# Side-chain changes in a minibinder against a Burkholderia carrier domain-containing protein

The starting design is a 93-residue minibinder that lays two helices against a carrier domain-containing protein from Burkholderia. The target sequence may represent just one domain of that protein. All structures and binding outcomes described here come from computational prediction rather than measurement.

Target sequence: MNDQPLILAPAGAPEQLRAQLIDELRAAVAATLHVAPDAPDVLDADLPLADAGLTSVELIDLIVSCQARHAIEFPPERLVGLTLGSLADGILAARDAGKGAR

Starting design: NIILKDPDEVFERVAGGVTFVVARRKNIILVQVGSRVWRFRDLGAREFADLAKRATFLADYKERHPEVSEADLIRWFERLSAEYAPNAEVIAQ

This is the structural model for those sequences.
């Protein structure tokens, strides 16, 4: 029994990692906002975090925390219109850079 | 006259030769990034903290990326501060 997926990056593995990251980020943001993280439509992945009530200070702190945790760096443009989805995409893209130079 | 007289709060930092200043007097905030100065009206201490945090982020980025131009830092600050654009006036560039 060998389910060894080749690295064909069909939607499966990247989408699972993305969903996991989004769930982790949602929990962190929900804690900051004092809302329940287990309501899946409370913090939609495409909702701008500023529209969800995150202040600029909290948003920058989130970015800095993500940079430290994942040993990555985002360009300042990442803060504009940030969503859980775009943040997760940025983390995955930065981690993928370790496979080869872009 | 680009500076505020007798400010209530001041943030100042130089990163890679680029000066970052955020200074508040009551409900006026001046921000300098390099040669560009904005005056923001009707903003208080909360907005000072917001703008200083954004300036800190850009200054940290400039230190890690010395090749980043002053023009890029100015453009990024404007984008990061777009919600305050109705309150802002460029007074030096």
């Amino acid at each position: 029994m060998n389910d060894q997926p080749l690295i064909l990056a069909p939607a499966g593995a990247p989408e699972q990692l993305r969903a996991q990251l989004i769930d982790e980020l949602r929990a962190a943001v929900a804690a900051t906002l004092h809302v329940a993280p287990d309501a899946p439509d409370v913090l939609d992945a495409d909702l701008p975090l500023a529209d969800a009530g995150l202040t600029s200070v909290e948003l920058i702190d989130l970015i800095v925390s993500c940079q430290a945790r994942h040993a990555i760096e985002f360009p300042p443009e990442r803060l504009v219109g940030l969503t859980l989805g775009s943040l997760a995409d940025g983390i995955l893209a930065a981690r993928d850079a370790g496979k080869g130079a872009r | 006259n680009i500076i505020l007289k007798d400010p209530d709060e001041v943030f100042e930092r130089v990163a890679g030769g680029v000066t970052f200043v955020v200074a508040r007097r009551k409900n006026i905030i001046l921000v300098q990034v390099g040669s560009r100065v904005w005056r923001f009206r009707d903003l208080g201490a909360r907005e000072f903290a917001d703008l200083a945090k954004r300036a800190t982020f850009l200054a940290d980025y400039k230190e890690r990326h010395p090749e980043v131009s002053e023009a890029d830092l100015i453009r990024w600050f404007e984008r990061l501060s777009a919600e305050y654009a109705p309150n802002a006036e460029v007074i030096a560039q």

On the binder's first helix, Asp50, Lys53 and Arg54 face the target's Ser56, Ile60 and Asp61. Further along, Phe57 rests against the target's Ile63, Pro76 and Leu79, while Leu58 and Tyr61 also meet that proline. The binder's Tyr61, Arg64 and loop residue His65 gather around target Glu73. From the second helix, Trp76, Arg79 and Leu80 cover the target's Pro76, Glu77, Leu79 and Val80. Each round alters the current lead, the best design so far, and every change is in the binder.

## Round 1: K53R

With K53R the design ranks about the same, so Lys53 stays. Both side chains lie against target Ile60 and form a salt bridge with target Asp61. Arginine also reaches the target's Val57, to no evident benefit.

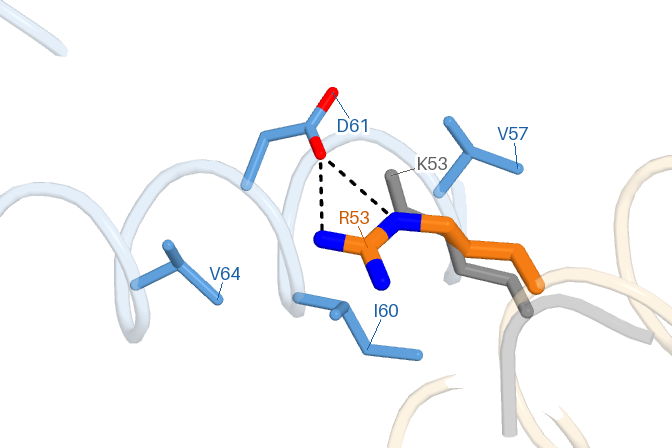
K53R beside target Val57, Ile60 and Asp61, with the old side chain in gray, the new one in orange and target residues in blue. Each close-up shows one of several predicted models, with close polar atoms joined by dashes; only those that persist from model to model count as bonds in the text.

## Round 2: R54I

R54I brings a large predicted gain and becomes the current lead. Arginine hydrogen-bonds to target Ser56 and leans on target Ile60, whereas isoleucine keeps only the Ile60 contact. A compact hydrocarbon probably suits this nonpolar neighbour better than a long, flexible, charged side chain, even at the price of a hydrogen bond.

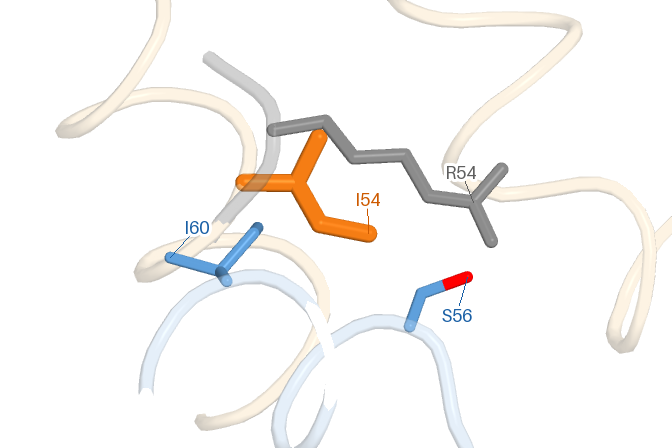
R54I with target Ser56 and Ile60.

## Round 3: D50E and L58A

Together, D50E and L58A rank lower, and neither is kept. In the current lead Asp50 touches target Val57, and glutamate does likewise. Alanine, however, gives up the contact that Leu58 makes with target Pro76. Uncovering the proline is a plausible cause, although the two effects cannot be separated.

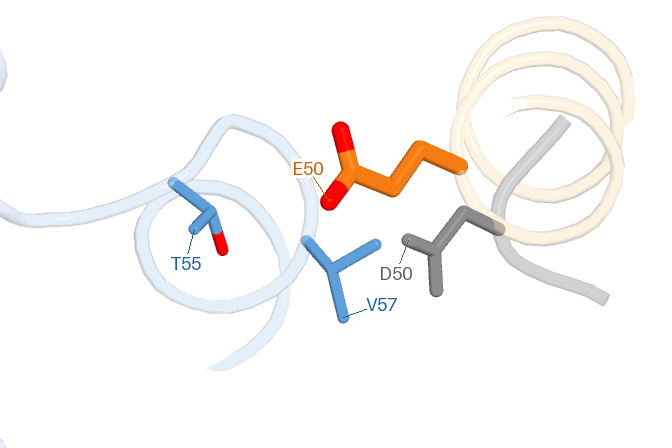
D50E near target Thr55 and Val57.

## Round 4: L58D, Y61W and L80E

The combination of L58D, Y61W and L80E is far less likely to bind, by the model, and is discarded. In the current lead, Leu58 and Tyr61 share target Pro76, while Leu80 touches target Leu79 and hydrogen-bonds through its backbone to target Ser56. The variant cannot be placed reliably, so its contacts are unknown. Putting carboxylates against nonpolar surface may be costly, as may the bulk of tryptophan.

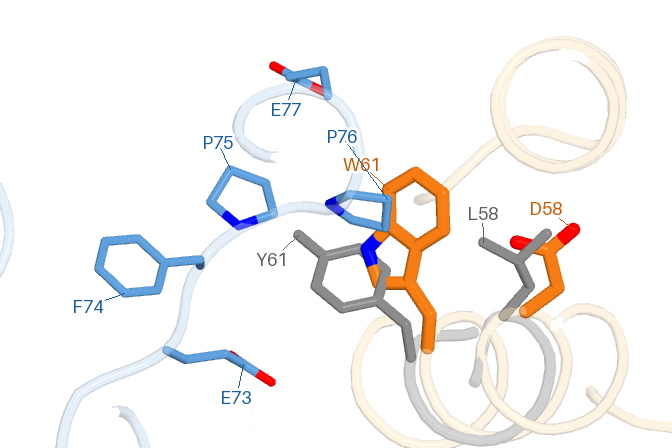
Y61W and L58D, superimposed on the earlier design's pose, with target Glu73, Pro75 and Pro76.

## Round 5: I54N and R79F

A large predicted loss follows I54N and R79F, leaving the current lead in place. Beforehand, Ile54 meets target Ile60 and Arg79 meets target Val80; afterwards, the model finds no dependable arrangement of the complex. Polar asparagine may undo the nonpolar match made in round 2, but phenylalanine could also contribute.

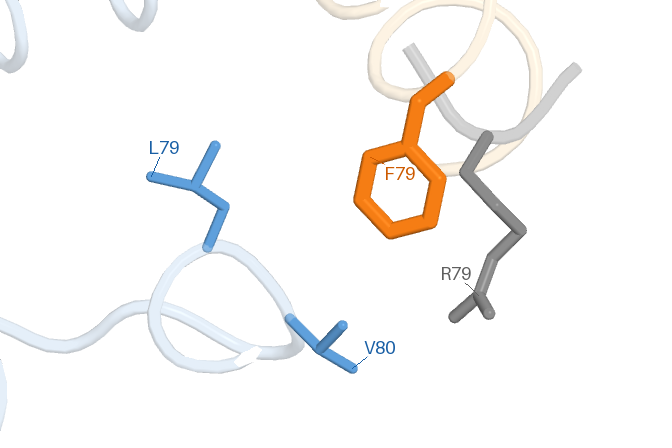
R79F with target Leu79 and Val80.

## Round 6: F57Y and H65N

The design carrying F57Y and H65N ranks higher, and both changes are carried forward. Tyr57 occupies the same patch as Phe57 does in the current lead, formed by the target's Ile60, Val64, Pro76 and Leu79. In the loop, Asn65 preserves histidine's hydrogen bond to target Glu73 without lying against that residue. Such similar contacts do not explain the gain or show which change supplies it.

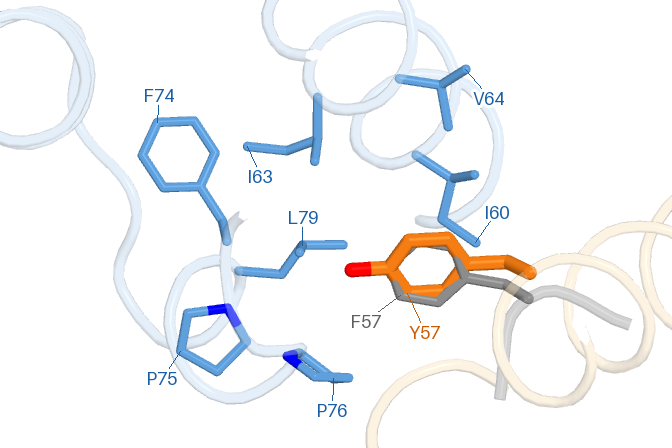
F57Y among target Ile60, Val64, Pro76 and Leu79.

## Round 7: V33I, W76N and R79N

V33I, W76N and R79N yield a predicted gain, and all three enter the current lead. Binder position 33, on the third strand, has no stable contact with the target in either form. On the second helix, Asn76 still touches target Pro76, and it hydrogen-bonds to the backbone of target Glu77, the residue that tryptophan also bonded to. Asn79 retains the contact with target Val80.

Elsewhere, binder Arg75 loses a salt bridge to target Glu77, and binder Arg64 stops packing against target Glu73. Small amides thus appear sufficient along this edge of the interface, though no single change can be credited.

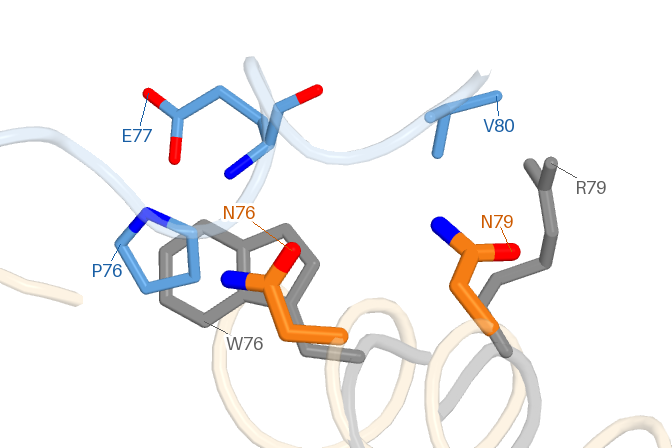
W76N and R79N opposite target Pro76, Glu77 and Val80.

## Round 8: Y61R

By the model, Y61R makes the design less likely to bind, so tyrosine is retained. Tyr61 lies across the target's Glu73, Pro75 and Pro76. Arginine still reaches both prolines and forms a salt bridge with the glutamate. That charge pair apparently cannot replace a flat aromatic face, which generally fits well against proline rings.

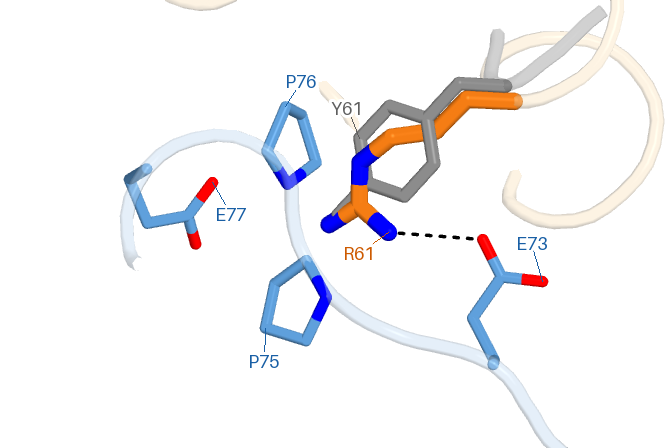
Y61R with target Glu73, Pro75 and Pro76.

## Round 9: I54F, Y61W and L80Q

Combining I54F, Y61W and L80Q ranks far lower, and the set is dropped. Phe54 spreads beyond target Ile60 onto Ser56 and Val57. Trp61 keeps target Pro76 but exchanges Glu73 and Pro75 for Glu77, and Gln80 adds target Ile60 to its backbone bond with Ser56.

Unchanged binder residues shift too. Lys53 moves from target Val57 onto Ile60 and Asp61, Tyr57 trades target Val64 for Ile63, and Arg64 loses its salt bridge to target Glu73. The larger rings may be pushing the first helix out of its preferred fit.

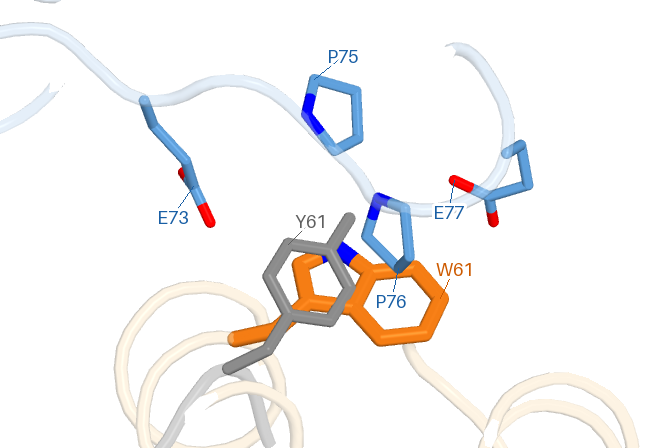
Y61W beside target Glu73, Pro75, Pro76 and Glu77.

## Round 10: N65D

N65D gives a predicted loss and is not adopted. Asn65 hydrogen-bonds to target Glu73, while aspartate makes no lasting contact. The two are nearly the same size, so the likely cause is the replacement of a hydrogen-bond donor with a negative charge that the glutamate would repel.

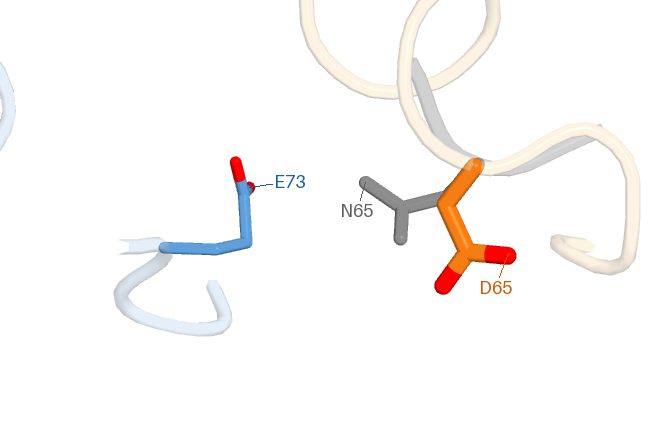
N65D and target Glu73.

## Round 11: K53E, N76D and L80M

With K53E, N76D and L80M, the model judges binding far less likely, and the current lead stands. Lys53's salt bridge gives way to a glutamate close to the target's negative Asp61, although Glu53 does touch target Val57 and Ile60. Asp76 stays on target Pro76 but loses the backbone hydrogen bond and sits near the acidic Glu77. Met80 lies against target Ile60 and Leu79 without leucine's backbone bond to Ser56. Repulsion between like charges is the simplest reading.

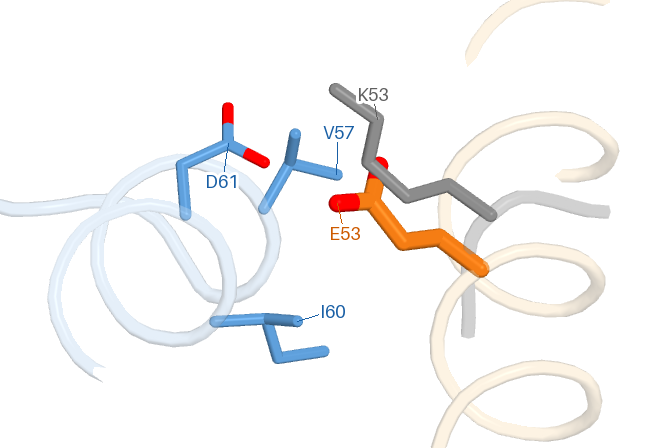
K53E with target Val57, Ile60 and Asp61.

## Round 12: R64F and N76K

R64F paired with N76K is rejected after a large predicted loss. Phenylalanine cannot reproduce Arg64's salt bridge with target Glu73, and lysine may be too long to mimic Asn76's bond to the backbone of target Glu77. Both explanations are tentative because the variant's placement is uncertain.

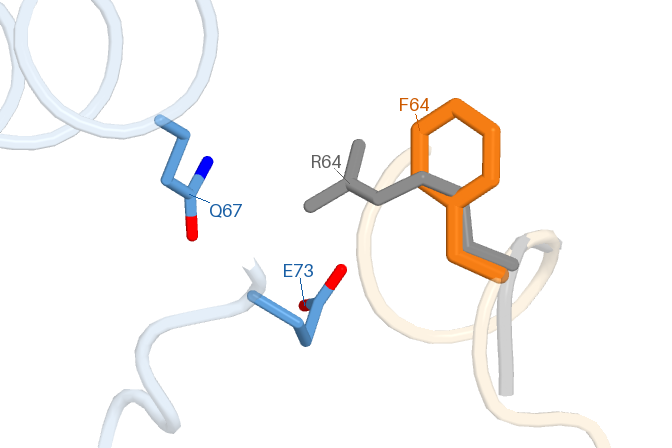
R64F, overlaid on the earlier design's pose, near target Gln67 and Glu73.

## Round 13: Y61Q

On its own, Y61Q ranks far lower, and Tyr61 again remains. Glutamine touches target Pro76 but loses Glu73 and Pro75, and renewed packing of binder Arg64 against Glu73 does not compensate. Together with round 8, this suggests that covering both prolines and the glutamate matters, and that tyrosine's ring does so better than a flexible chain.

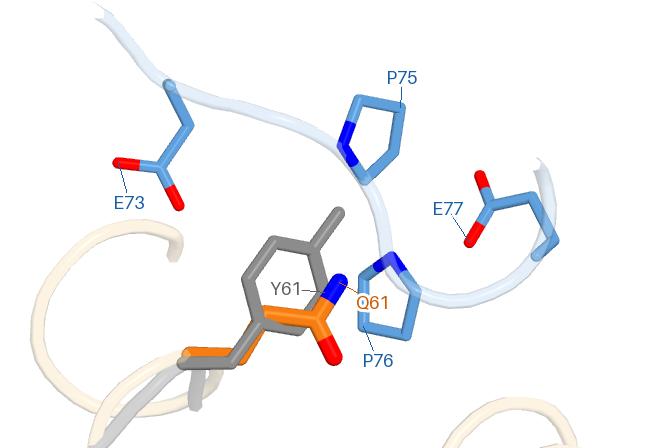
Y61Q facing target Glu73, Pro75 and Pro76.

## Round 14: I54Y, N76R and L80T

The changes I54Y, N76R and L80T produce a large predicted loss and are set aside. The residues they replace contact target Ile60, Pro76 with Glu77, and Ser56, respectively, but no trustworthy complex emerges for comparison. As in rounds 9 and 12, a ring at binder position 54 or a long cation at 76 may fit poorly. Threonine is also less favorable in a helix than leucine.

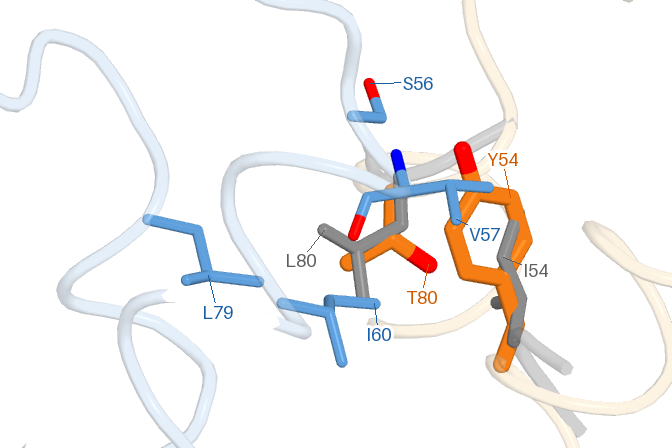
I54Y and L80T with target Ser56, Val57, Ile60 and Leu79.

## Round 15: V14R, N27D and D72S

V14R, N27D and D72S leave the ranking essentially level and are not carried forward. They lie on the binder's first strand, a loop and the second helix, respectively. None engages the target consistently before or after the change, which fits the neutral outcome.

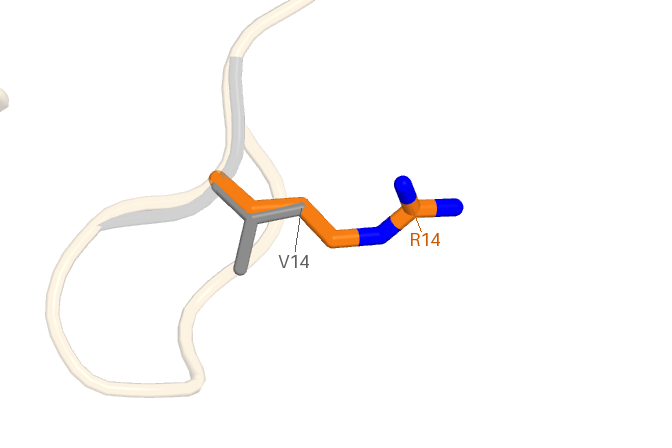
V14R, with no target residue near enough to be drawn.

## Round 16: K53E, R64F and L80E

Introducing K53E, R64F and L80E makes the design far less likely to bind, by the model, so the current lead is unchanged. The binder loses its positive partners for target Asp61 and Glu73 and gains carboxylates on the face that meets this acidic site. Charge mismatch is a reasonable inference, although the predicted complex is too uncertain to show it.

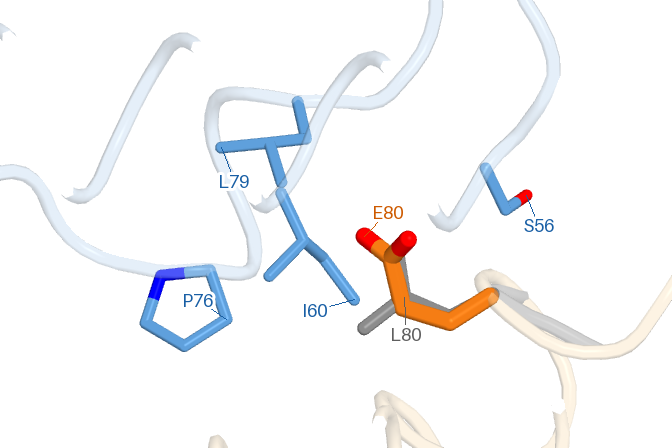
L80E, placed on the earlier design's pose, with target Ser56, Ile60, Pro76 and Leu79.

## The final design: V33I, R54I, F57Y, H65N, W76N and R79N

The best design overall is the one reached in round 7, which also carries the changes from rounds 2 and 6. It ranks far higher than the start, and its interface is predicted with confidence.

Final sequence: NIILKDPDEVFERVAGGVTFVVARRKNIILVQIGSRVWRFRDLGAREFADLAKIATYLADYKERNPEVSEADLIRNFENLSAEYAPNAEVIAQ

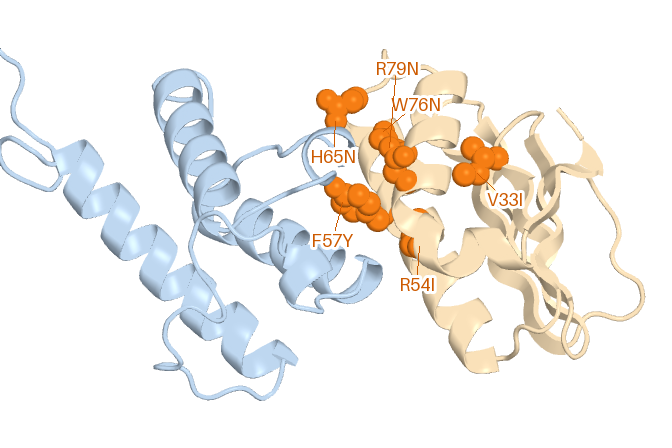
The whole final complex, with the target in pale blue, the binder in pale orange and side chains that differ from the start as orange spheres.

The predictions favor a nonpolar center on the binder's first helix. The clearest evidence, from single changes, supports isoleucine at position 54 against target Ile60 and tyrosine at 61 across target Glu73, Pro75 and Pro76. Between them, an aromatic ring at 57 and leucine at 58 cover further nonpolar surface, though these positions are tested only in combinations.

Around this center, the predictions favor partners for the target's acids: lysine or arginine at binder position 53 for Asp61, and arginine at 64 with a neutral hydrogen-bond donor at 65 for Glu73. On the second helix, asparagines suffice at 76 and 79, and leucine remains at 80, where every replacement belongs to a lower-ranked combination.

The model disfavors arginine or glutamine at binder position 61 and aspartate at 65. With less certainty, the combined changes also argue against acids at 53, 58, 76 or 80, alanine at 58, loss of the positive charge at 64, bulkier rings at 54 or 61, and long basic side chains at 76.